The binder, an antibody Fv, covered a mostly helical surface of an XRE-family helix-turn-helix DNA-binding transcriptional regulator from Bacillales. On this surface, exposed leucines and isoleucines lay among charged side chains and short loops. The structures and binding outcomes described here all came from computed models of the complex, not from measurement.

The target, possibly one domain of a longer protein, had the sequence: MKDNEKLTFGKLIGRLRRSKQLSQEELAYRSNIHTKTLSDIERDVYYPGVEIFVRIAKKLDISPIELFLLIKEKGILADMEKGTNDDHD

The starting binder had the sequences: VH: EVQLVESGGGLVQPGGSLRLSCATSGYTEDDYSIHWMRQAPGKGLEWVAGINQNNGETSHNQRFMDRFTISVDKSTSTAYMQMNSLRAEDTAVYYCARYPSDFIFSIGGVRPVWGQGTLVTVSS VL: DIQMTQSPSSLSASVGDRVTITCRASQDIVFSLNWYQQKPGKAPKLLIYYASILGSGVPSRFSGSGSGTDYTLTISSLQPEDFATYYCQQFITIPWTFGQGTKVEIK

This is the structural model for those sequences.
């Protein structure tokens, strides 16, 4: 529901993955991470560290630099600077 | 200056073959791929295939896989497309273009660089 | 394969007009869309990449927007040099596919 939900980092990763017809299990395997780690990232439980970010981007066939540009252009980077709203309550 | 120059187009009969060349210059090939697109007269663009200039890995549009093959020769900075079993529908201007190899685009103005195109005409 | 459908096929507009061209993908392409300008007898030129990022040296009157399956190229004030055919192209999956093109004619 694009118009009714704010695009988050996790949702962006999930959409990229689904558009490439990859399951979470398959992307996690290719990225050498646990499936639960990817699931947590896609549910916005936490953000990946730099190494996991790079691994995921490469297995989605997107430059890590361009993925950062996309998250900047969509306002996601500014949200990362503030942290999650759940943590403040 | 980055340049891509296609050659090898011309008139060929149905069933014939041509080898197109894409001579590249003005850049270090390690981070780039060469992609072939075609455009039939008065029609839109169609992607044919791509090849990583560093390691030779290829990707193909399945419509053409059985008849068109691509390669690179790093020693001469030239990419090739061998076209076999040509049909009238293959009549088009063929372009080569340089794109980033591991990524579609990157920061710093790695925009695609397209050649001028070479015309292939398939008719009796 | 992902089908890309552009609208309209052609249009005529006056210098100074706001021009809008749309591109619809057959499935979610997650901003993985380029816009190109092509003038007669020349190779295509990149205008916009990743749906909204302006290519180097491209005039600011060009902009791109959209999400999911629906994307838009806008020329805010049409200039005589903008007479051309415009193409969208997805790059989320192989094969890369292009829209059929939109011819923009200046009155």
């Amino acid at each position: 529901m694009k118009d009714n939900e704010k695009l988050t980092f996790g949702k962006l990763i999930g959409r990229l993955r689904r558009s490439k017809q990859l399951s979470q299990e398959e992307l996690a395997y290719r990225s050498n991470i646990h499936t639960k780690t990817l699931s947590d990232i896609e549910r916005d439980v936490y953000y990946p560290g730099v190494e996991i970010f790079v691994r995921i981007a490469k297995k989605l066939d997107i430059s890590p630099i361009e993925l950062f540009l996309l998250i900047k252009e969509k306002g996601i980077l500014a949200d990362m600077e503030k942290g999650t709203n759940d943590d403040h309550d | 200056e980055v340049q891509l120059v296609e050659s090898g187009g011309g008139l060929v009969q149905p069933g014939g073959s041509l080898r197109l060349s894409c001579a590249t210059s003005g850049y270090t090939e390690d981070d780039y791929s060469i992609h072939w697109m075609r455009q039939a007269p008065g029609k839109g663009l169609e992607w044919v295939a791509g090849i990583n200039q560093n390691n030779g890995e290829t990707s193909h549009n399945q419509r053409f896989m059985d008849r068109f093959t691509i390669s690179v020769d790093k020693s001469t900075s030239t990419a090739y497309m061998q076209m076999n079993s040509l049909r009238a529908e293959d009549t088009a201007v063929y372009y080569c273009a340089r794109y980033p190899s591991d990524f579609i685009f990157s920061i710093g103005g790695v925009r695609p660089v397209w050649g001028q195109g070479t015309l292939v005409t398939v008719s009796s | 394969d992902i089908q890309m459908t552009q609208s309209p096929s052609s249009l005529s507009a006056s210098v100074g007009d706001r021009v809008t061209i749309t591109c619809r993908a057959s499935q979610d392409i997650v901003f993985s869309l380029n816009w190109y300008q092509q003038k007669p007898g020349k190779a295509p030129k990149l205008l916009i990449y990743y749906a909204s990022i302006l290519g180097s040296g491209v005039p600011s009157r060009f902009s791109g927007s959209g999400s999911g399956t629906d994307y838009t190229l806008t020329i805010s004030s049409l200039q005589p040099e903008d007479f051309a055919t415009y193409y969208c192209q997805q790059f989320i999956t192989i094969p890369w596919t292009f829209g059929q093109g939109t011819k923009v004619e200046i009155k």

The prefixes H: and L: mark the binder's heavy and light chains, and residues without a prefix belong to the target. Numbering runs sequentially along each chain and follows no antibody convention.

At the start, the light chain supplied most of the interface. CDR-L1 lay against the helix bearing Arg15 and Leu16, CDR-L2 against the helix running through Glu66 and Glu73, and CDR-L3 against Ser19 and Lys20. From the heavy chain, H:Phe103 in CDR-H3 reached Lys58. Each variant was made from, and compared with, the best design so far, called the template.

With L:Val30Leu, in CDR-L1, predicted binding to the target became far worse. The valine had rested against Arg15 and Leu16, whereas the leucine variant could not be placed reliably on the target. Leucine is just as nonpolar, but it is longer and branches farther from the backbone, so the loss suggested a close fit that suited a compact side chain. The template was kept.

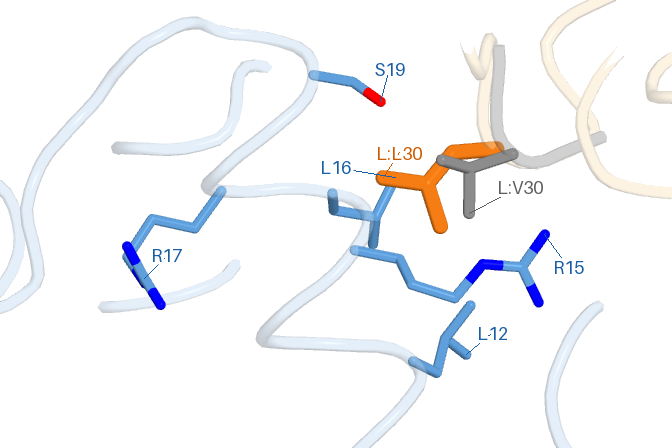
L:Val30Leu is overlaid on the earlier pose near the target's Leu12, Arg15, Leu16 and Ser19, with the old side chain gray, the new one orange and target residues blue. In every panel, a dashed line is a polar contact in that particular model; the discussion ignores those that don't recur across predictions.

Given H:Phe103Thr and L:Val30Asp together, the variant was expected to fall far short of the template in binding. The phenylalanine had leaned on Lys58 and the valine on Arg15 and Leu16, but now no dependable complex emerged. Threonine offers little surface to a lysine's hydrocarbon stem, and aspartate would bring a charge up against Leu16. Either could have been responsible, and neither was retained.

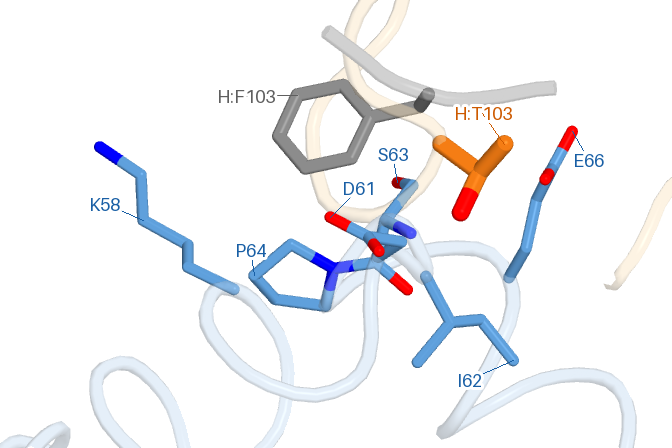
H:Phe103Thr is overlaid on the earlier pose near the target's Lys58, Asp61, Ser63 and Pro64.

In simulations of the complex, the L:Phe31Tyr variant was predicted to bind less favorably than the template. This CDR-L1 phenylalanine had nestled among Leu7, Leu12, Leu70 and Lys74, while the tyrosine variant's placement was uncertain. The two residues differ only by a hydroxyl group, which may have been costly to bury among leucines without a hydrogen-bonding partner. Phenylalanine stayed.

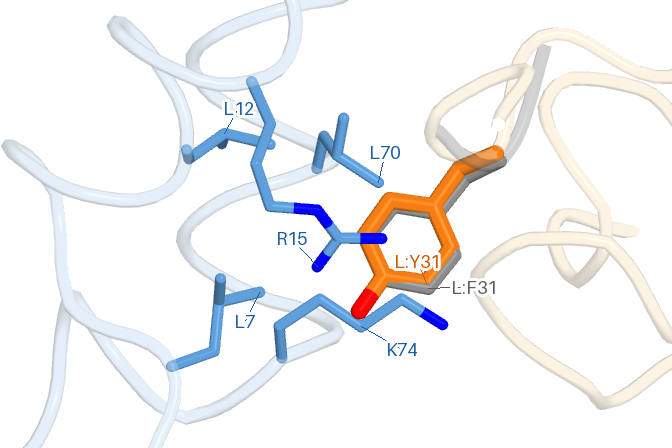
L:Phe31Tyr is shown with the target's Leu7, Leu12, Arg15, Leu70 and Lys74.

After H:Asp102Pro, in CDR-H3, the binder was predicted to hold the target more tightly than the template did. The aspartate had made no lasting contact and the proline only grazed Ser63, so contacts explained little. Proline may have stiffened the loop in a useful shape, or it may have helped to remove a negative charge near an acidic stretch of the target. This variant became the template.

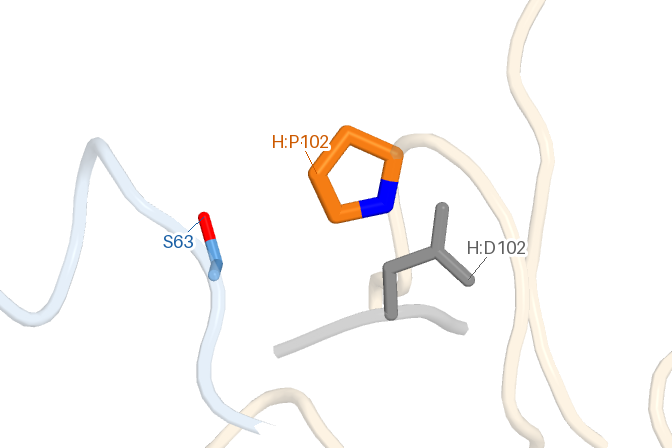
H:Asp102Pro is shown beside the target's Ser63, with the old binder overlaid on the new pose.

When H:Gly108Ser was combined with L:Asp28Met, computed binding deteriorated sharply. The CDR-H3 glycine had no regular partner on the target, but the CDR-L1 aspartate had formed a salt bridge with Arg15 and a backbone hydrogen bond to Ser19. The variant yielded no trustworthy binding arrangement. Methionine cannot form a salt bridge, which offered one explanation, although serine might also have distorted a loop that relied on glycine's flexibility. Both were discarded.

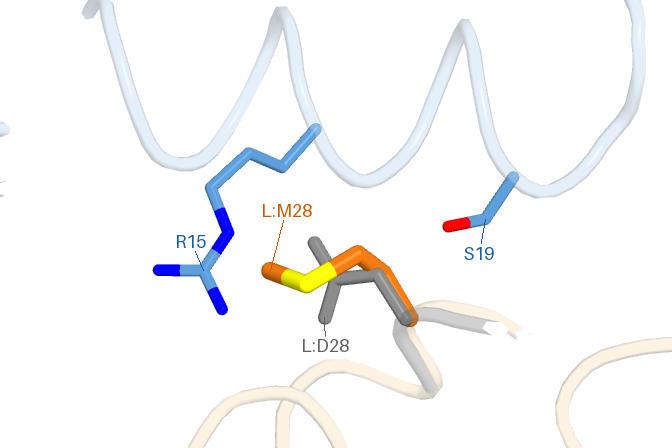
L:Asp28Met is overlaid on the earlier pose beside the target's Arg15 and Ser19.

Given L:Val30Tyr, the variant was expected to bind far more weakly than the template. The valine's fit against Arg15 and Leu16 again gave way to an ill-defined complex. As with leucine, the likely reading was that a larger side chain could not be accommodated against this helix, and valine remained.

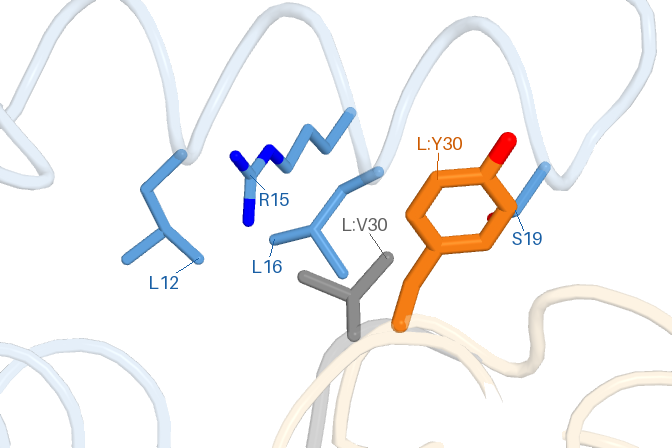
L:Val30Tyr is shown with the target's Leu12, Arg15, Leu16 and Ser19.

In simulations, the L:Ser52Asp variant was computed to bind about as favorably as the template. This CDR-L2 serine had hydrogen-bonded to Lys74. Aspartate formed a salt bridge with the same lysine, but also sat near the like charge of Glu73, so attraction and repulsion may have canceled. Elsewhere, L:Gln27 gained a hydrogen bond to the Ser19 backbone and L:Tyr50 lost touch with Ile62. The template was unchanged.

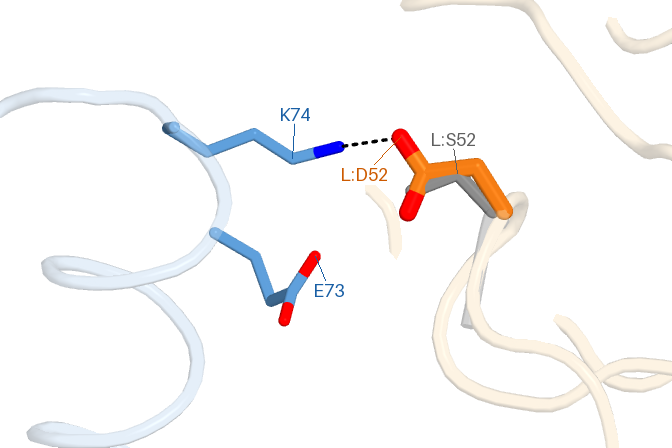
L:Ser52Asp is shown with the target's Glu73 and Lys74.

After L:Tyr50His and L:Ile53Leu, both in CDR-L2, the modeled binder held the target more loosely than the template did. Tyrosine had spanned Ile62, Glu66 and Leu70, but the smaller histidine reached only Leu70. Isoleucine had lain against Leu69 and Glu73, and leucine kept only Glu73. A new hydrogen bond from L:Ser52 to Glu73 apparently did not repay the lost nonpolar coverage. The cost could not be divided between the replacements, and both were dropped.

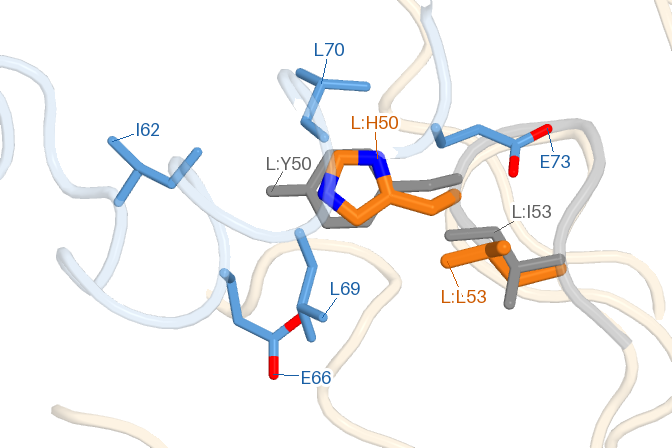
L:Tyr50His and L:Ile53Leu are shown with the target's Ile62, Glu66, Leu69, Leu70 and Glu73.

With H:Val110Leu in CDR-H3 and L:Thr93Arg in CDR-L3, predicted binding improved. Valine had only brushed Glu66, whereas leucine settled against Ile65 and Glu66. Threonine had skimmed Ser19, whereas arginine lay along Gln21. L:Tyr50 also gained a hydrogen bond to Glu66 while giving up Ile62. Both longer side chains seemed to bridge gaps left by shorter ones, though neither was tested alone. The pair entered the template.

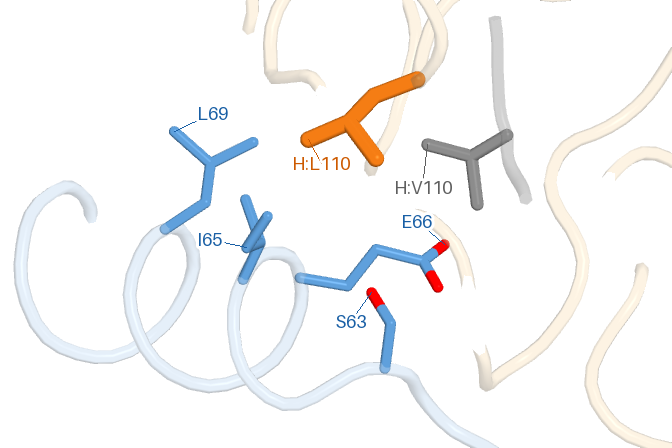
H:Val110Leu is shown near the target's Ser63, Ile65, Glu66 and Leu69, with the old binder overlaid on the new pose.

Given H:Pro100Val, in CDR-H3, the variant was expected to fall short of the template. Proline had made glancing contact with Glu66, and valine actually met it more fully. However, L:Ile53 lost Leu69, while L:Tyr50 regained Ile62. These distant shifts suggested that the proline helped set the shape of the loop, and with it the seating of the binder. Proline was retained.

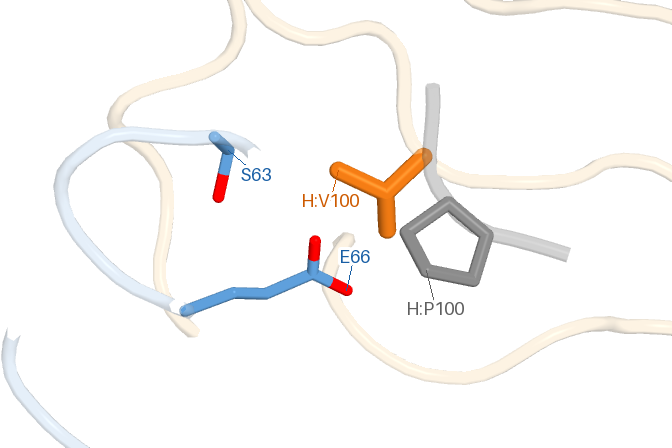
H:Pro100Val is shown with the target's Ser63 and Glu66.

In simulations, the variant carrying H:Ile104Ala and H:Phe105Glu was predicted to bind more favorably than the template. At position 104, old and new residues alike only brushed Ser63 and Ile65, and at position 105 both only brushed Ile65. The contacts therefore did not account for the gain. Possibly two bulky hydrophobic groups that buried little surface had been unhelpful to the conformation of CDR-H3. Both replacements were carried forward.

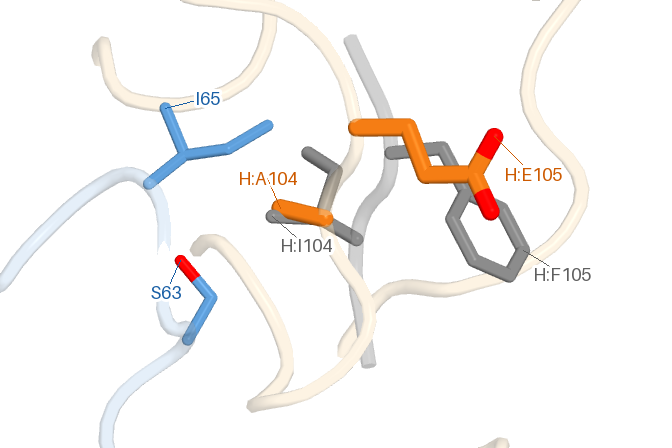
H:Ile104Ala and H:Phe105Glu are shown with the target's Ser63 and Ile65.

After H:Gly56Asp, in CDR-H2, the binder was predicted to hold on about as tightly as the template did. Neither glycine nor aspartate made persistent contact with the target, so the added charge presumably had nothing to act on. The replacement was not adopted.

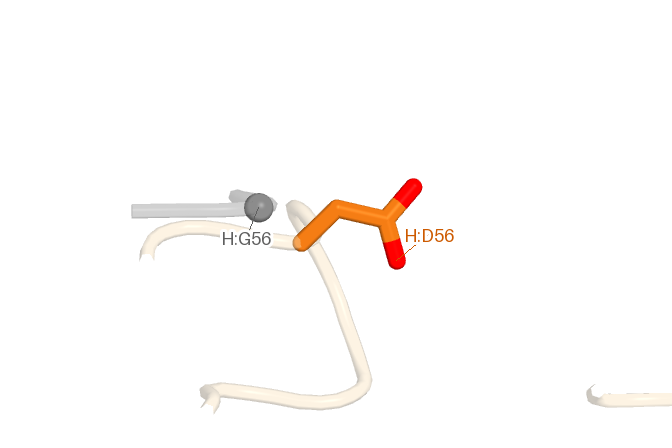
H:Gly56Asp is shown, with no target residue close enough to be drawn.

When H:Pro100Val was paired with L:Gly55Glu, computed binding became far worse. Position 55, in CDR-L2, stayed clear of the target in both forms. In this template H:Pro100 sat firmly against Glu66, and valine lost that contact. H:Leu110 also left Ile65, and L:Tyr50 lost its hydrogen bond to Glu66. The loop found other partners, with H:Pro102 meeting Ser63, H:Phe103 meeting Ala57 and H:Glu105 forming a salt bridge with Lys58, but these evidently did not compensate. The template stood.

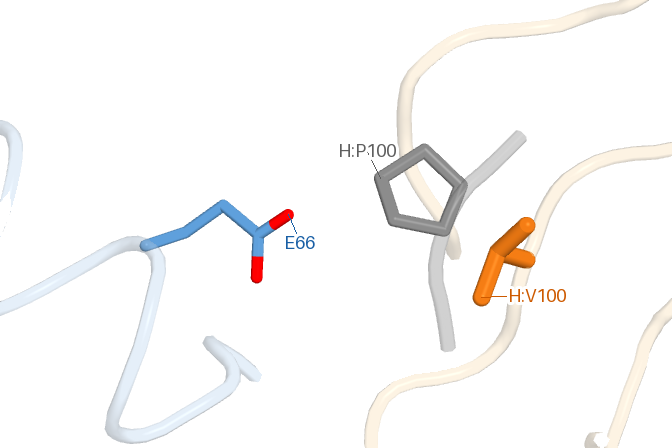
H:Pro100Val is shown with the target's Glu66.

Given H:Pro102Ile and L:Asp28Asn, the variant was expected to bind far less well than the template. The proline, by now resting on Asp61, and the aspartate, paired with Arg15, were both gone, and no convincing complex was obtained. Asparagine keeps roughly the shape of aspartate without its charge, while isoleucine lifts proline's backbone constraint. Either loss could have mattered, and neither replacement was kept.

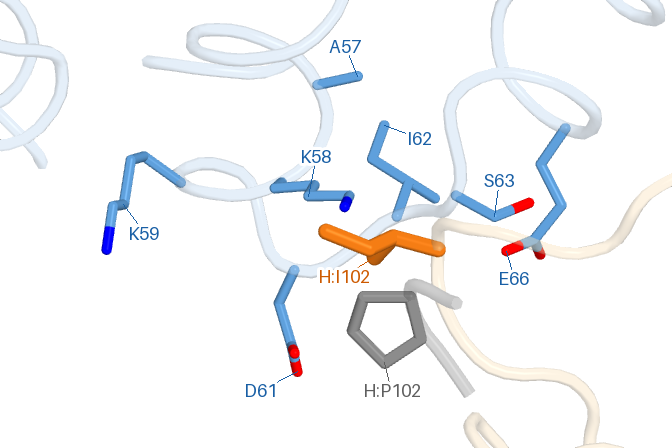
H:Pro102Ile is overlaid on the earlier pose near the target's Lys58, Asp61, Ile62 and Ser63.

In simulations, H:Pro100Val alone, now in the template containing H:Ala104 and H:Glu105, gave far less favorable predicted binding. Valine again lost Glu66, H:Leu110 left Ile65, and H:Pro102 moved from Asp61 to Ser63. H:Phe103 gained Pro64, and the salt bridge between H:Glu105 and Lys58 reappeared. The valine was thus sufficient for a large predicted loss without L:Gly55Glu, probably by rearranging CDR-H3, and a new salt bridge was no guarantee of improvement. Proline stayed.

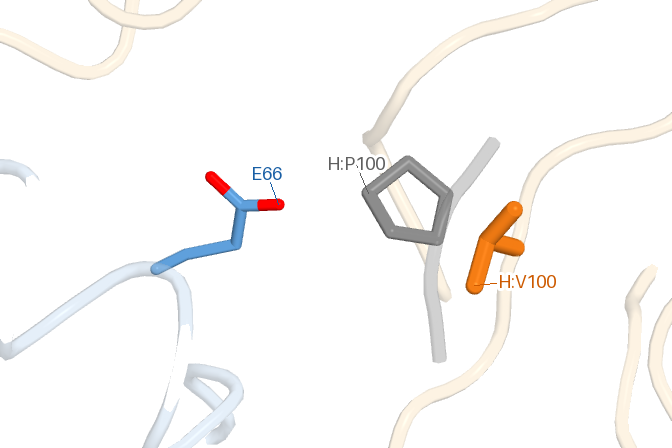
H:Pro100Val, as a single replacement, is shown with the target's Glu66.

After H:Asn55Asp and H:Pro100Val together, the modeled binder held the target far more loosely than the template did. Position 55 of CDR-H2 had no stable contact before or after. Valine once more failed to engage Glu66, and L:Tyr50 lost its hydrogen bond to that residue, much as in the earlier pairing with valine. The pair was set aside.

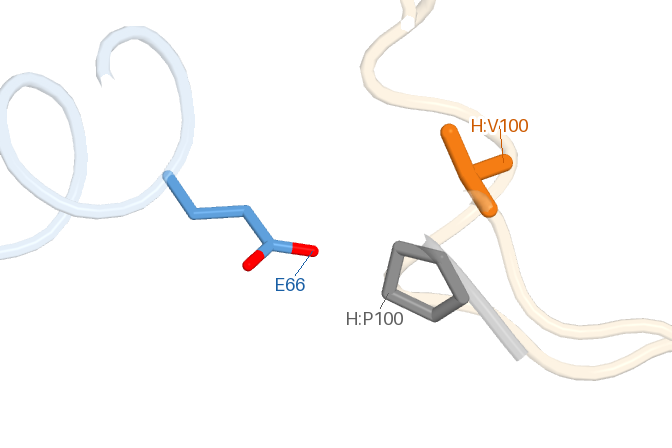
H:Pro100Val, in the variant also carrying H:Asn55Asp, is shown with the target's Glu66.

With H:Asn55Asp alone, predicted binding stayed about where it was. Neither asparagine nor aspartate engaged the target, which supported attributing the preceding loss to the valine. The template was unchanged.

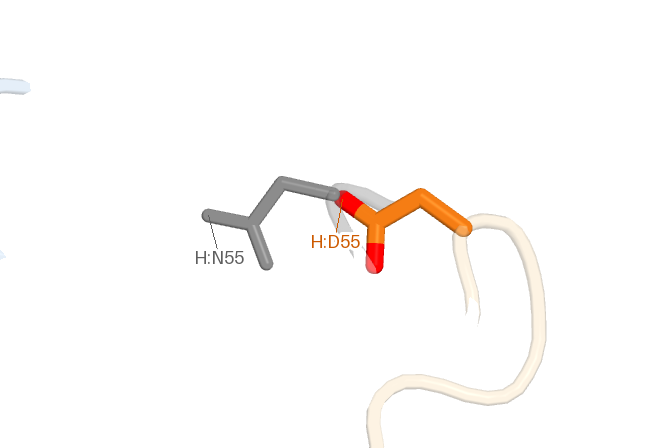
H:Asn55Asp is shown, with no target residue close enough to be drawn.

The best design overall carried H:Asp102Pro, H:Ile104Ala, H:Phe105Glu, H:Val110Leu and L:Thr93Arg. It was predicted to bind far better than the starting binder, through a confidently modeled interface.

Its sequences were: VH: EVQLVESGGGLVQPGGSLRLSCATSGYTEDDYSIHWMRQAPGKGLEWVAGINQNNGETSHNQRFMDRFTISVDKSTSTAYMQMNSLRAEDTAVYYCARYPSPFAESIGGLRPVWGQGTLVTVSS VL: DIQMTQSPSSLSASVGDRVTITCRASQDIVFSLNWYQQKPGKAPKLLIYYASILGSGVPSRFSGSGSGTDYTLTISSLQPEDFATYYCQQFIRIPWTFGQGTKVEIK

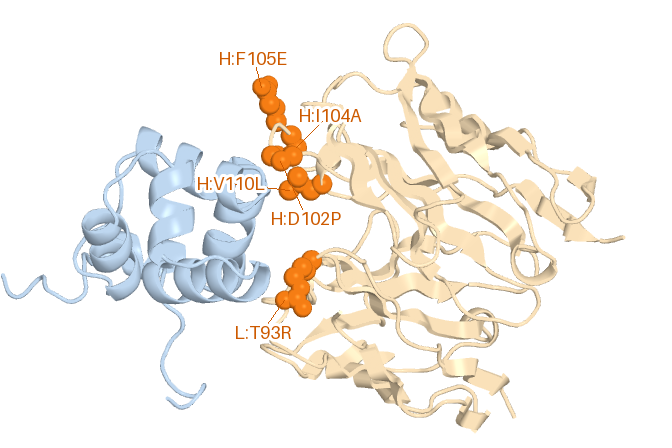
The whole final complex is shown with the target pale blue, the binder pale orange and the side chains that differ from the start as orange spheres.

Against this target, the predictions favored a closely fitted CDR-L1, with a compact valine at L:30 against Arg15 and Leu16 and a phenylalanine at L:31 among Leu7, Leu70 and Lys74. They also favored keeping L:Asp28 opposite Arg15 and H:Phe103 on Lys58, although these were replaced only in combinations. Along the helix from Ile65 to Glu73, the preferred set was L:Tyr50, both covering Glu66 and hydrogen-bonding to it, with the nonpolar L:Ile53 and H:Leu110. Around Ser19, Lys20 and Gln21, L:Ile92 and the long L:Arg93 supplied side-chain contact and hydrogen bonds involving the backbone. In CDR-H3, the models preferred prolines at H:100 and H:102, beside Glu66 and Asp61, and alanine and glutamate together over the bulky hydrophobic pair at H:104 and H:105.

The predictions argued against larger side chains at L:30, a hydroxyl on the ring at L:31, reduced coverage by CDR-L2 and, repeatedly, valine in place of H:Pro100. They offered no benefit for an acidic residue between Glu73 and Lys74, or at the CDR-H2 positions that lay out of the target's reach.